# A nanobody against a glutaredoxin domain-containing protein

Target, a glutaredoxin domain-containing protein: MKFTVYSKEGCSFCKKAEQMLDIAKVDYVVYKLDDHFTKEGFISEFGNSSFPRITVDGKLIGGCLDTFRFLEEKNLV

Starting nanobody, numbered sequentially along its chain: QLQLVESGGGLVQAGGSMRLSCAASRNIAGQIVGWHRQAPGKQRELVAKILGTSTFYADSVKGRFTISRDNTKNTVYLQMNSLKVEDTAVYYCAAFDPTFVSRYWGQGTQVTVSS

Nothing here was measured in an experiment; all structures and binding effects are computational predictions.

## Round 1: V101→F

With V101→F in CDR3, the nanobody is predicted to bind far worse. The valine rests against target K16, Q19 and M20, whereas the phenylalanine variant cannot be placed with confidence. The ring may be too large to lie against this helix. The starting design remains the template, the best design so far and the basis for the next replacement.

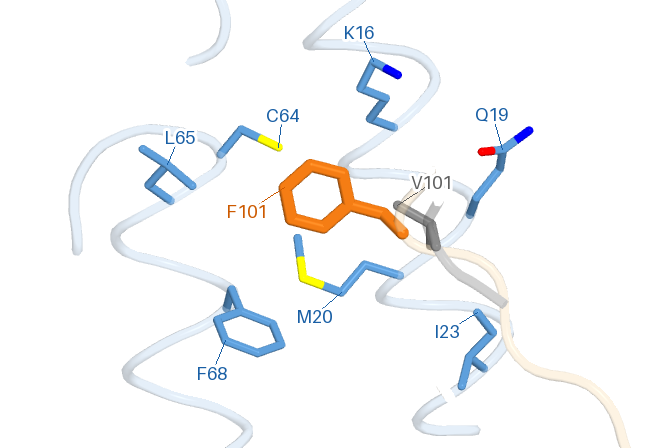
V101→F near target K16, Q19 and M20, with the old side chain gray, the new one orange and target residues blue. Throughout, dashed lines are the polar contacts of just the one model drawn; the text follows the consensus of the predictions, so the two can differ.

## Round 2: S102→G

S102→G, also in CDR3, comes out far behind the template in the prediction and is dropped. The serine only grazes target I23, so its contacts do not explain why the variant has no reliable binding orientation. Glycine allows the backbone more freedom and may unsettle the loop.

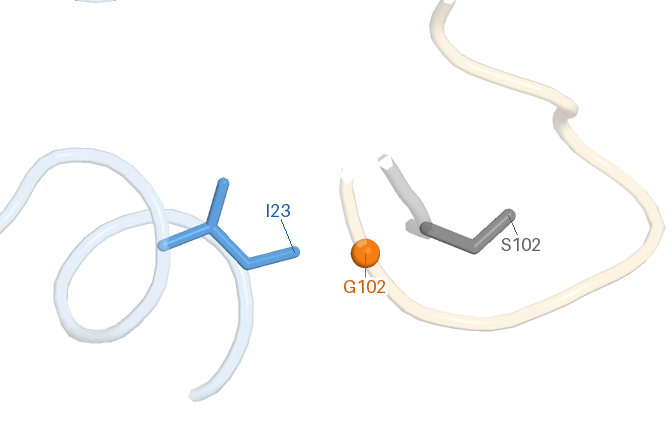
S102→G beside target I23, with the variant laid onto the earlier design's pose.

## Round 3: R103→E

The CDR3 replacement R103→E makes the nanobody far less likely to bind, by the model. Arginine lies against target I23; with glutamate, no dependable complex emerges. A shorter side chain ending in a negative charge probably suits this nonpolar neighbor poorly. The template is unchanged.

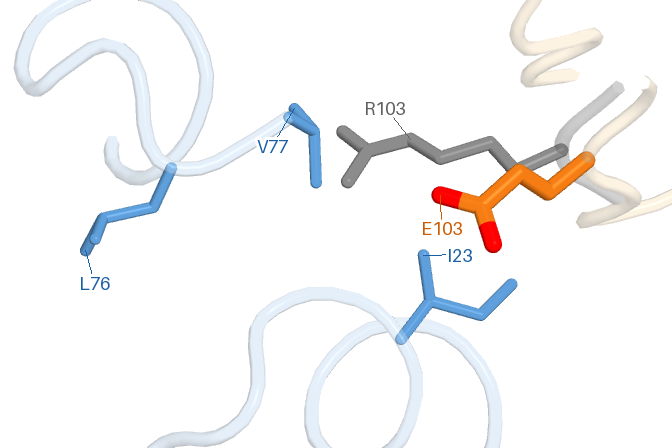
R103→E with target I23, L76 and V77.

## Round 4: L51→R/R103→F

Predicted affinity is far higher with L51→R/R103→F, and this variant becomes the template. In CDR2, R51 lies against target E72 as leucine did, and adds a salt bridge to it. In CDR3, F103 extends the single contact with target I23 to a hydrophobic patch that also includes M20, F68 and V77.

The nanobody shifts on the target as well. Binder Q43 now touches target K25, and binder K49 presses against target E72. Binder F96 trades target I23 and V77 for L65, while binder I32 leaves target V77. Both replacements make chemical sense, one pairing charges and the other covering nonpolar surface, but their contributions cannot be separated.

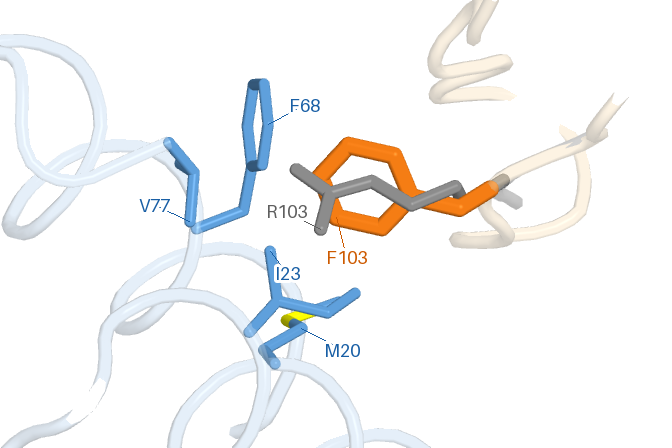
R103→F among target M20, I23, F68 and V77, with the old binder laid onto the new pose.

## Round 5: F100→D

F100→D in CDR3 comes out ahead in the prediction and is carried forward. Either residue makes a backbone hydrogen bond to target K16, so the contacts do not account for the gain. Aspartate may benefit from the lysine's nearby positive charge, or simply tolerate solvent better than a phenyl ring.

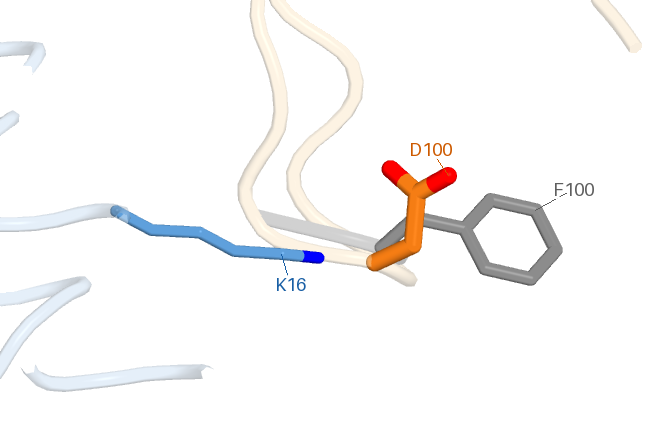
F100→D next to target K16.

## Round 6: F96→L

The variant carrying F96→L in CDR3 is predicted to bind far worse, and the template keeps F96. Phenylalanine spans target M20, L65 and F68, while leucine reaches only F68. The rest of the loop adjusts: binder P98 and V101 pick up contacts, but V101 loses target F13 and binder F103 loses target F68. The ring seems both to cover this surface and to position its neighbors.

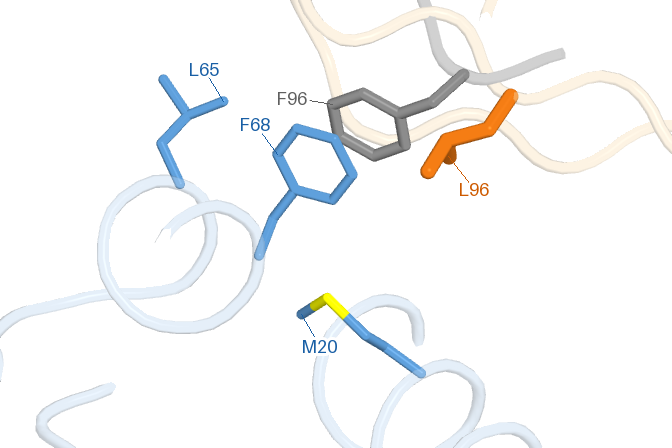
F96→L facing target M20, L65 and F68.

## Round 7: A29→G/F103→W

With A29→G/F103→W, predicted affinity is lower, and neither replacement is kept. Position 29 in CDR1 has no persistent contact with the target as either residue. Binder W103 still meets target I23, F68 and V77 but no longer M20. The larger ring may fit awkwardly, or glycine may loosen CDR1; this pair alone cannot tell which.

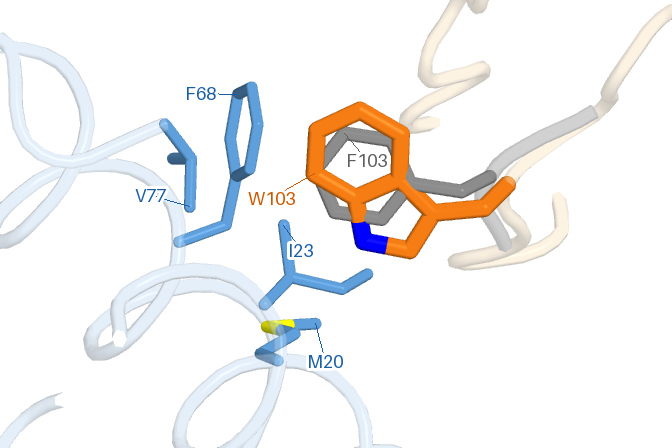
F103→W with target M20, I23, F68 and V77.

## Round 8: F56→L/V101→I

F56→L/V101→I falls far behind in the prediction, leaving the template as it is. In CDR2, L56 retains the contact that phenylalanine makes with target N75. Binder V101, which in the template now sits against target F13 and C64, also reaches L65 when enlarged to isoleucine. Meanwhile binder K49 loses its hydrogen bond to target N75. Either replacement could disturb the fit, and the added contact evidently does not compensate.

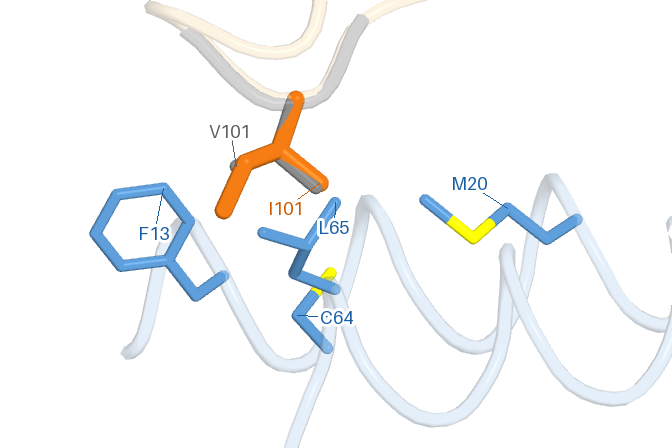
V101→I near target F13, M20, C64 and L65.

## Round 9: F56→Y/F103→W

By the model, the nanobody with F56→Y/F103→W is less likely to bind, so the pair is set aside. Tyrosine lies against target N75 just as phenylalanine does. Tryptophan again touches target I23, F68 and V77 without M20. Suspicion falls on W103 because it also appears in round 7, although it has a companion each time.

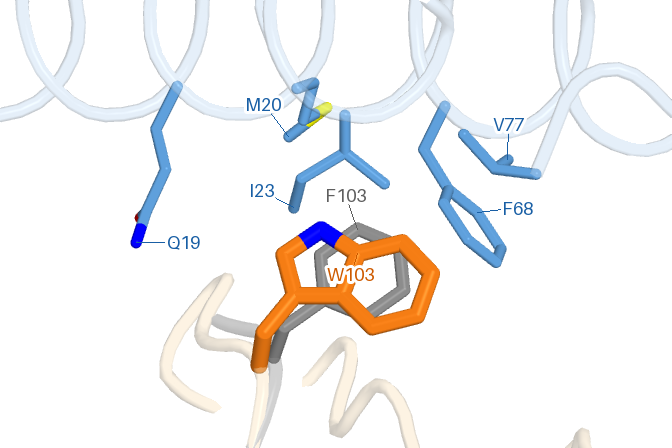
F103→W amid target Q19, M20, I23, F68 and V77.

## Round 10: F56→Y

F56→Y alone leaves predicted affinity about the same, and the template retains F56. Both rings rest on target N75, and the hydroxyl brings no apparent benefit. This points to W103 as the cause of the loss in round 9, perhaps because the indole is too bulky for its site.

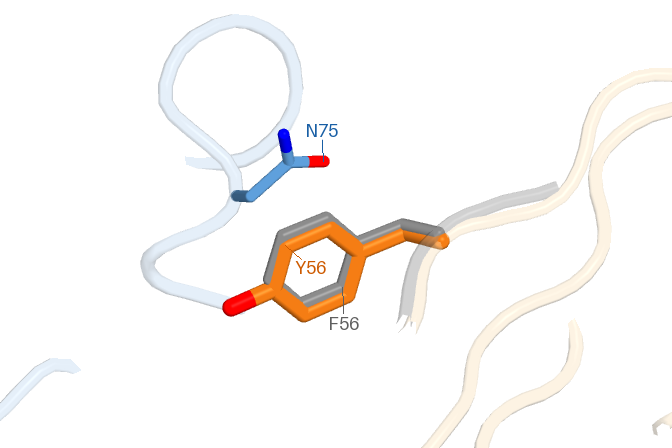
F56→Y beside target N75.

## Round 11: K49→S

Predicted affinity is far lower after K49→S in CDR2, so lysine stays. In the template it hydrogen-bonds to target N75 and to the backbone of E72 and V77, and it also lies along E72 and forms a salt bridge with it. The serine variant finds no trustworthy placement. Short and uncharged, serine presumably cannot reach this cluster of acceptors at the target's C-terminal end.

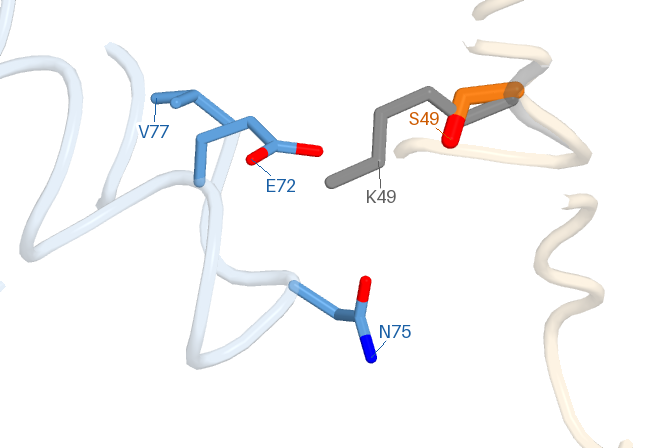
K49→S with target E72, N75 and V77, the variant laid onto the earlier design's pose.

## Round 12: F103→I

F103→I comes out roughly level in the prediction and is not adopted. Of target M20, I23, F68 and V77, isoleucine keeps only F68, and binder F96 also loses target M20. The thinner contacts do not explain the unchanged result. Hydrophobic character at moderate size may matter more here than any one contact, and losing M20 is unlikely to be the whole problem with tryptophan.

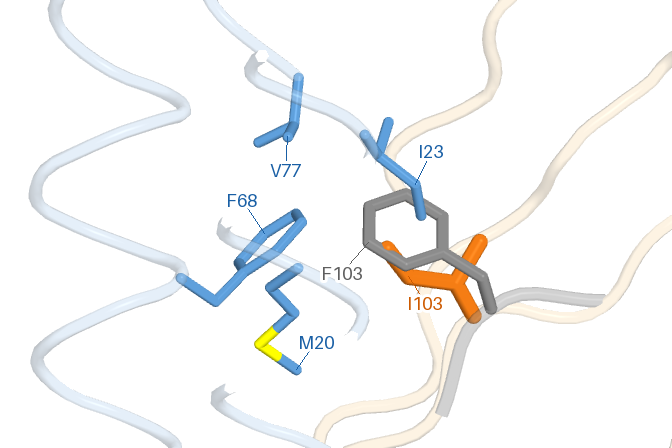
F103→I among target M20, I23, F68 and V77.

## Round 13: I32→L

With I32→L in CDR1, the nanobody is predicted to bind better and becomes the new template. Leucine keeps the contacts with target F68 and E72 and adds V77, plausibly because its branch lies farther from the backbone.

The polar contacts nearby rearrange. Binder K49 settles against target N75 and gives up its packing and salt bridge with E72. Binder R51 stops packing against E72 but keeps its own salt bridge. The value of K49 therefore probably rests more on its hydrogen bonds than on that ion pair.

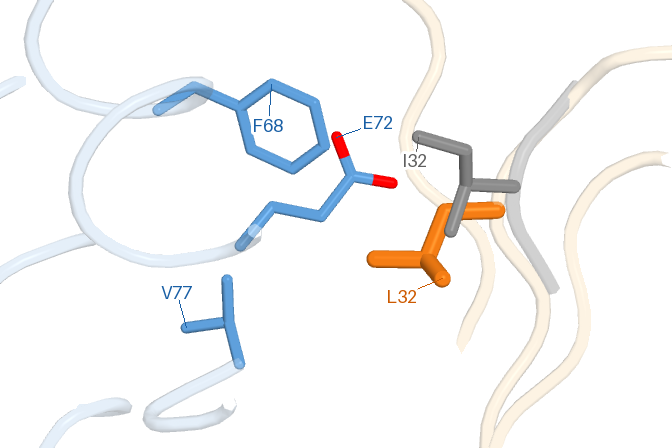
I32→L facing target F68, E72 and V77.

## Round 14: F56→Q/V101→L

F56→Q/V101→L comes out behind in the prediction and is discarded. Glutamine preserves the contact with target N75, and leucine adds target L65 to the valine's F13 and C64. Binder F96, in turn, exchanges target L65 for M20. A larger residue at 101 may crowd F96, though removing the ring at 56 could equally be responsible.

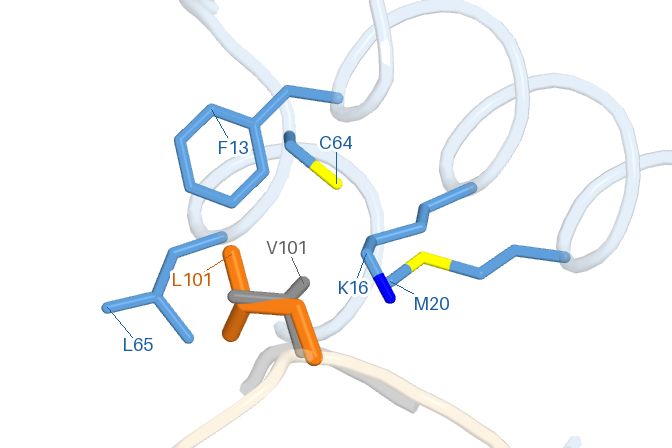
V101→L near target F13, M20, C64 and L65.

## Round 15: R51→T/P98→L

The model makes the R51→T/P98→L variant less likely to bind, and the template stands. Threonine offers target E72 a hydrogen bond in place of arginine's salt bridge, while binder K49 regains its ion pair with E72. Position 98 in CDR3 only brushes target L65 as either residue, and binder F96 again moves from target L65 to M20. The cost could come from losing the arginine's charge or the proline's restraint on the loop.

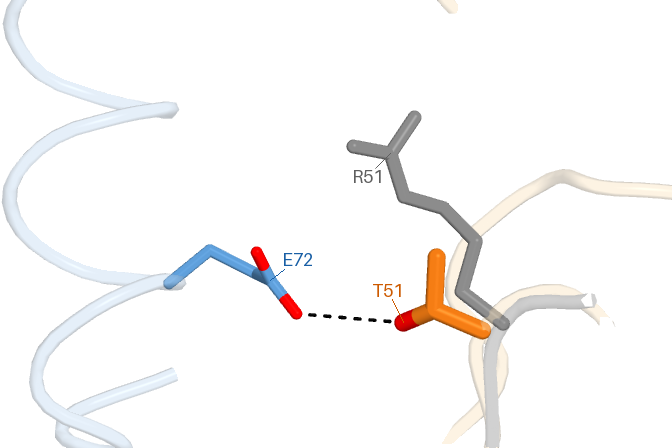
R51→T beside target E72.

## Round 16: F96→I

The F96→I variant is predicted to bind far worse and is not kept. Isoleucine holds target F68 but loses L65. Although binder P98 and V101 gain contacts, V101 parts from target F13, and binder F103 from target F68 and V77. The resemblance to round 6 suggests that a smaller aliphatic side chain cannot support the loop as the ring does.

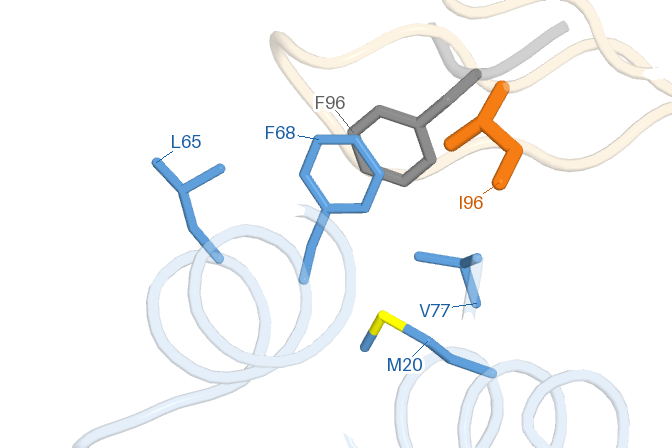
F96→I with target M20, L65, F68 and V77.

## The final design

The best design overall is the template from round 13, which carries I32→L/L51→R/F100→D/R103→F. It is predicted to bind far better than the starting nanobody, and its interface is modelled with confidence.

Final sequence: QLQLVESGGGLVQAGGSMRLSCAASRNIAGQLVGWHRQAPGKQRELVAKIRGTSTFYADSVKGRFTISRDNTKNTVYLQMNSLKVEDTAVYYCAAFDPTDVSFYWGQGTQVTVSS

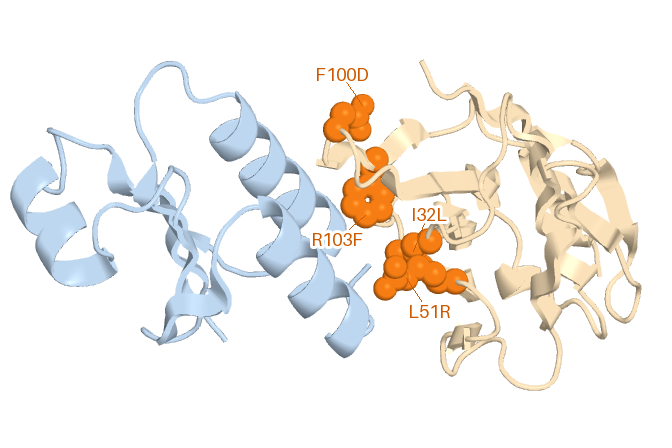
The whole final complex, with the target pale blue, the binder pale orange and side chains that differ from the start as orange spheres.

## What this target wants from a binder

The predictions favor closely fitted hydrophobic side chains over the target's helices. Binder position 96 does best as phenylalanine, against target L65 and F68. Position 103 accepts phenylalanine or isoleucine, with the ring covering target M20, I23, F68 and V77. Leucine is preferred to isoleucine at binder position 32. Valine suits position 101, against target F13 and C64: every variant with a larger residue there falls behind, though only phenylalanine is tested alone, and before the pose shifts.

Around the target's C-terminal end, the predictions favor long, positively charged side chains. Binder K49 supplies hydrogen bonds to target E72, N75 and V77, and binder R51 pairs with E72, although its effect is never isolated. Phenylalanine and tyrosine serve about equally at binder position 56, against target N75. Near target K16, aspartate is favored over phenylalanine at binder position 100, and binder S102 adds a hydrogen bond. Framework residues complete the interface, with Q43 and R44 meeting target K25, L46 meeting target V77 and W105 meeting target I23.

The changes to avoid, by the model, are leucine or isoleucine at 96, serine at 49, glycine at 102, glutamate at 103, and probably tryptophan at 103 or added bulk at 101.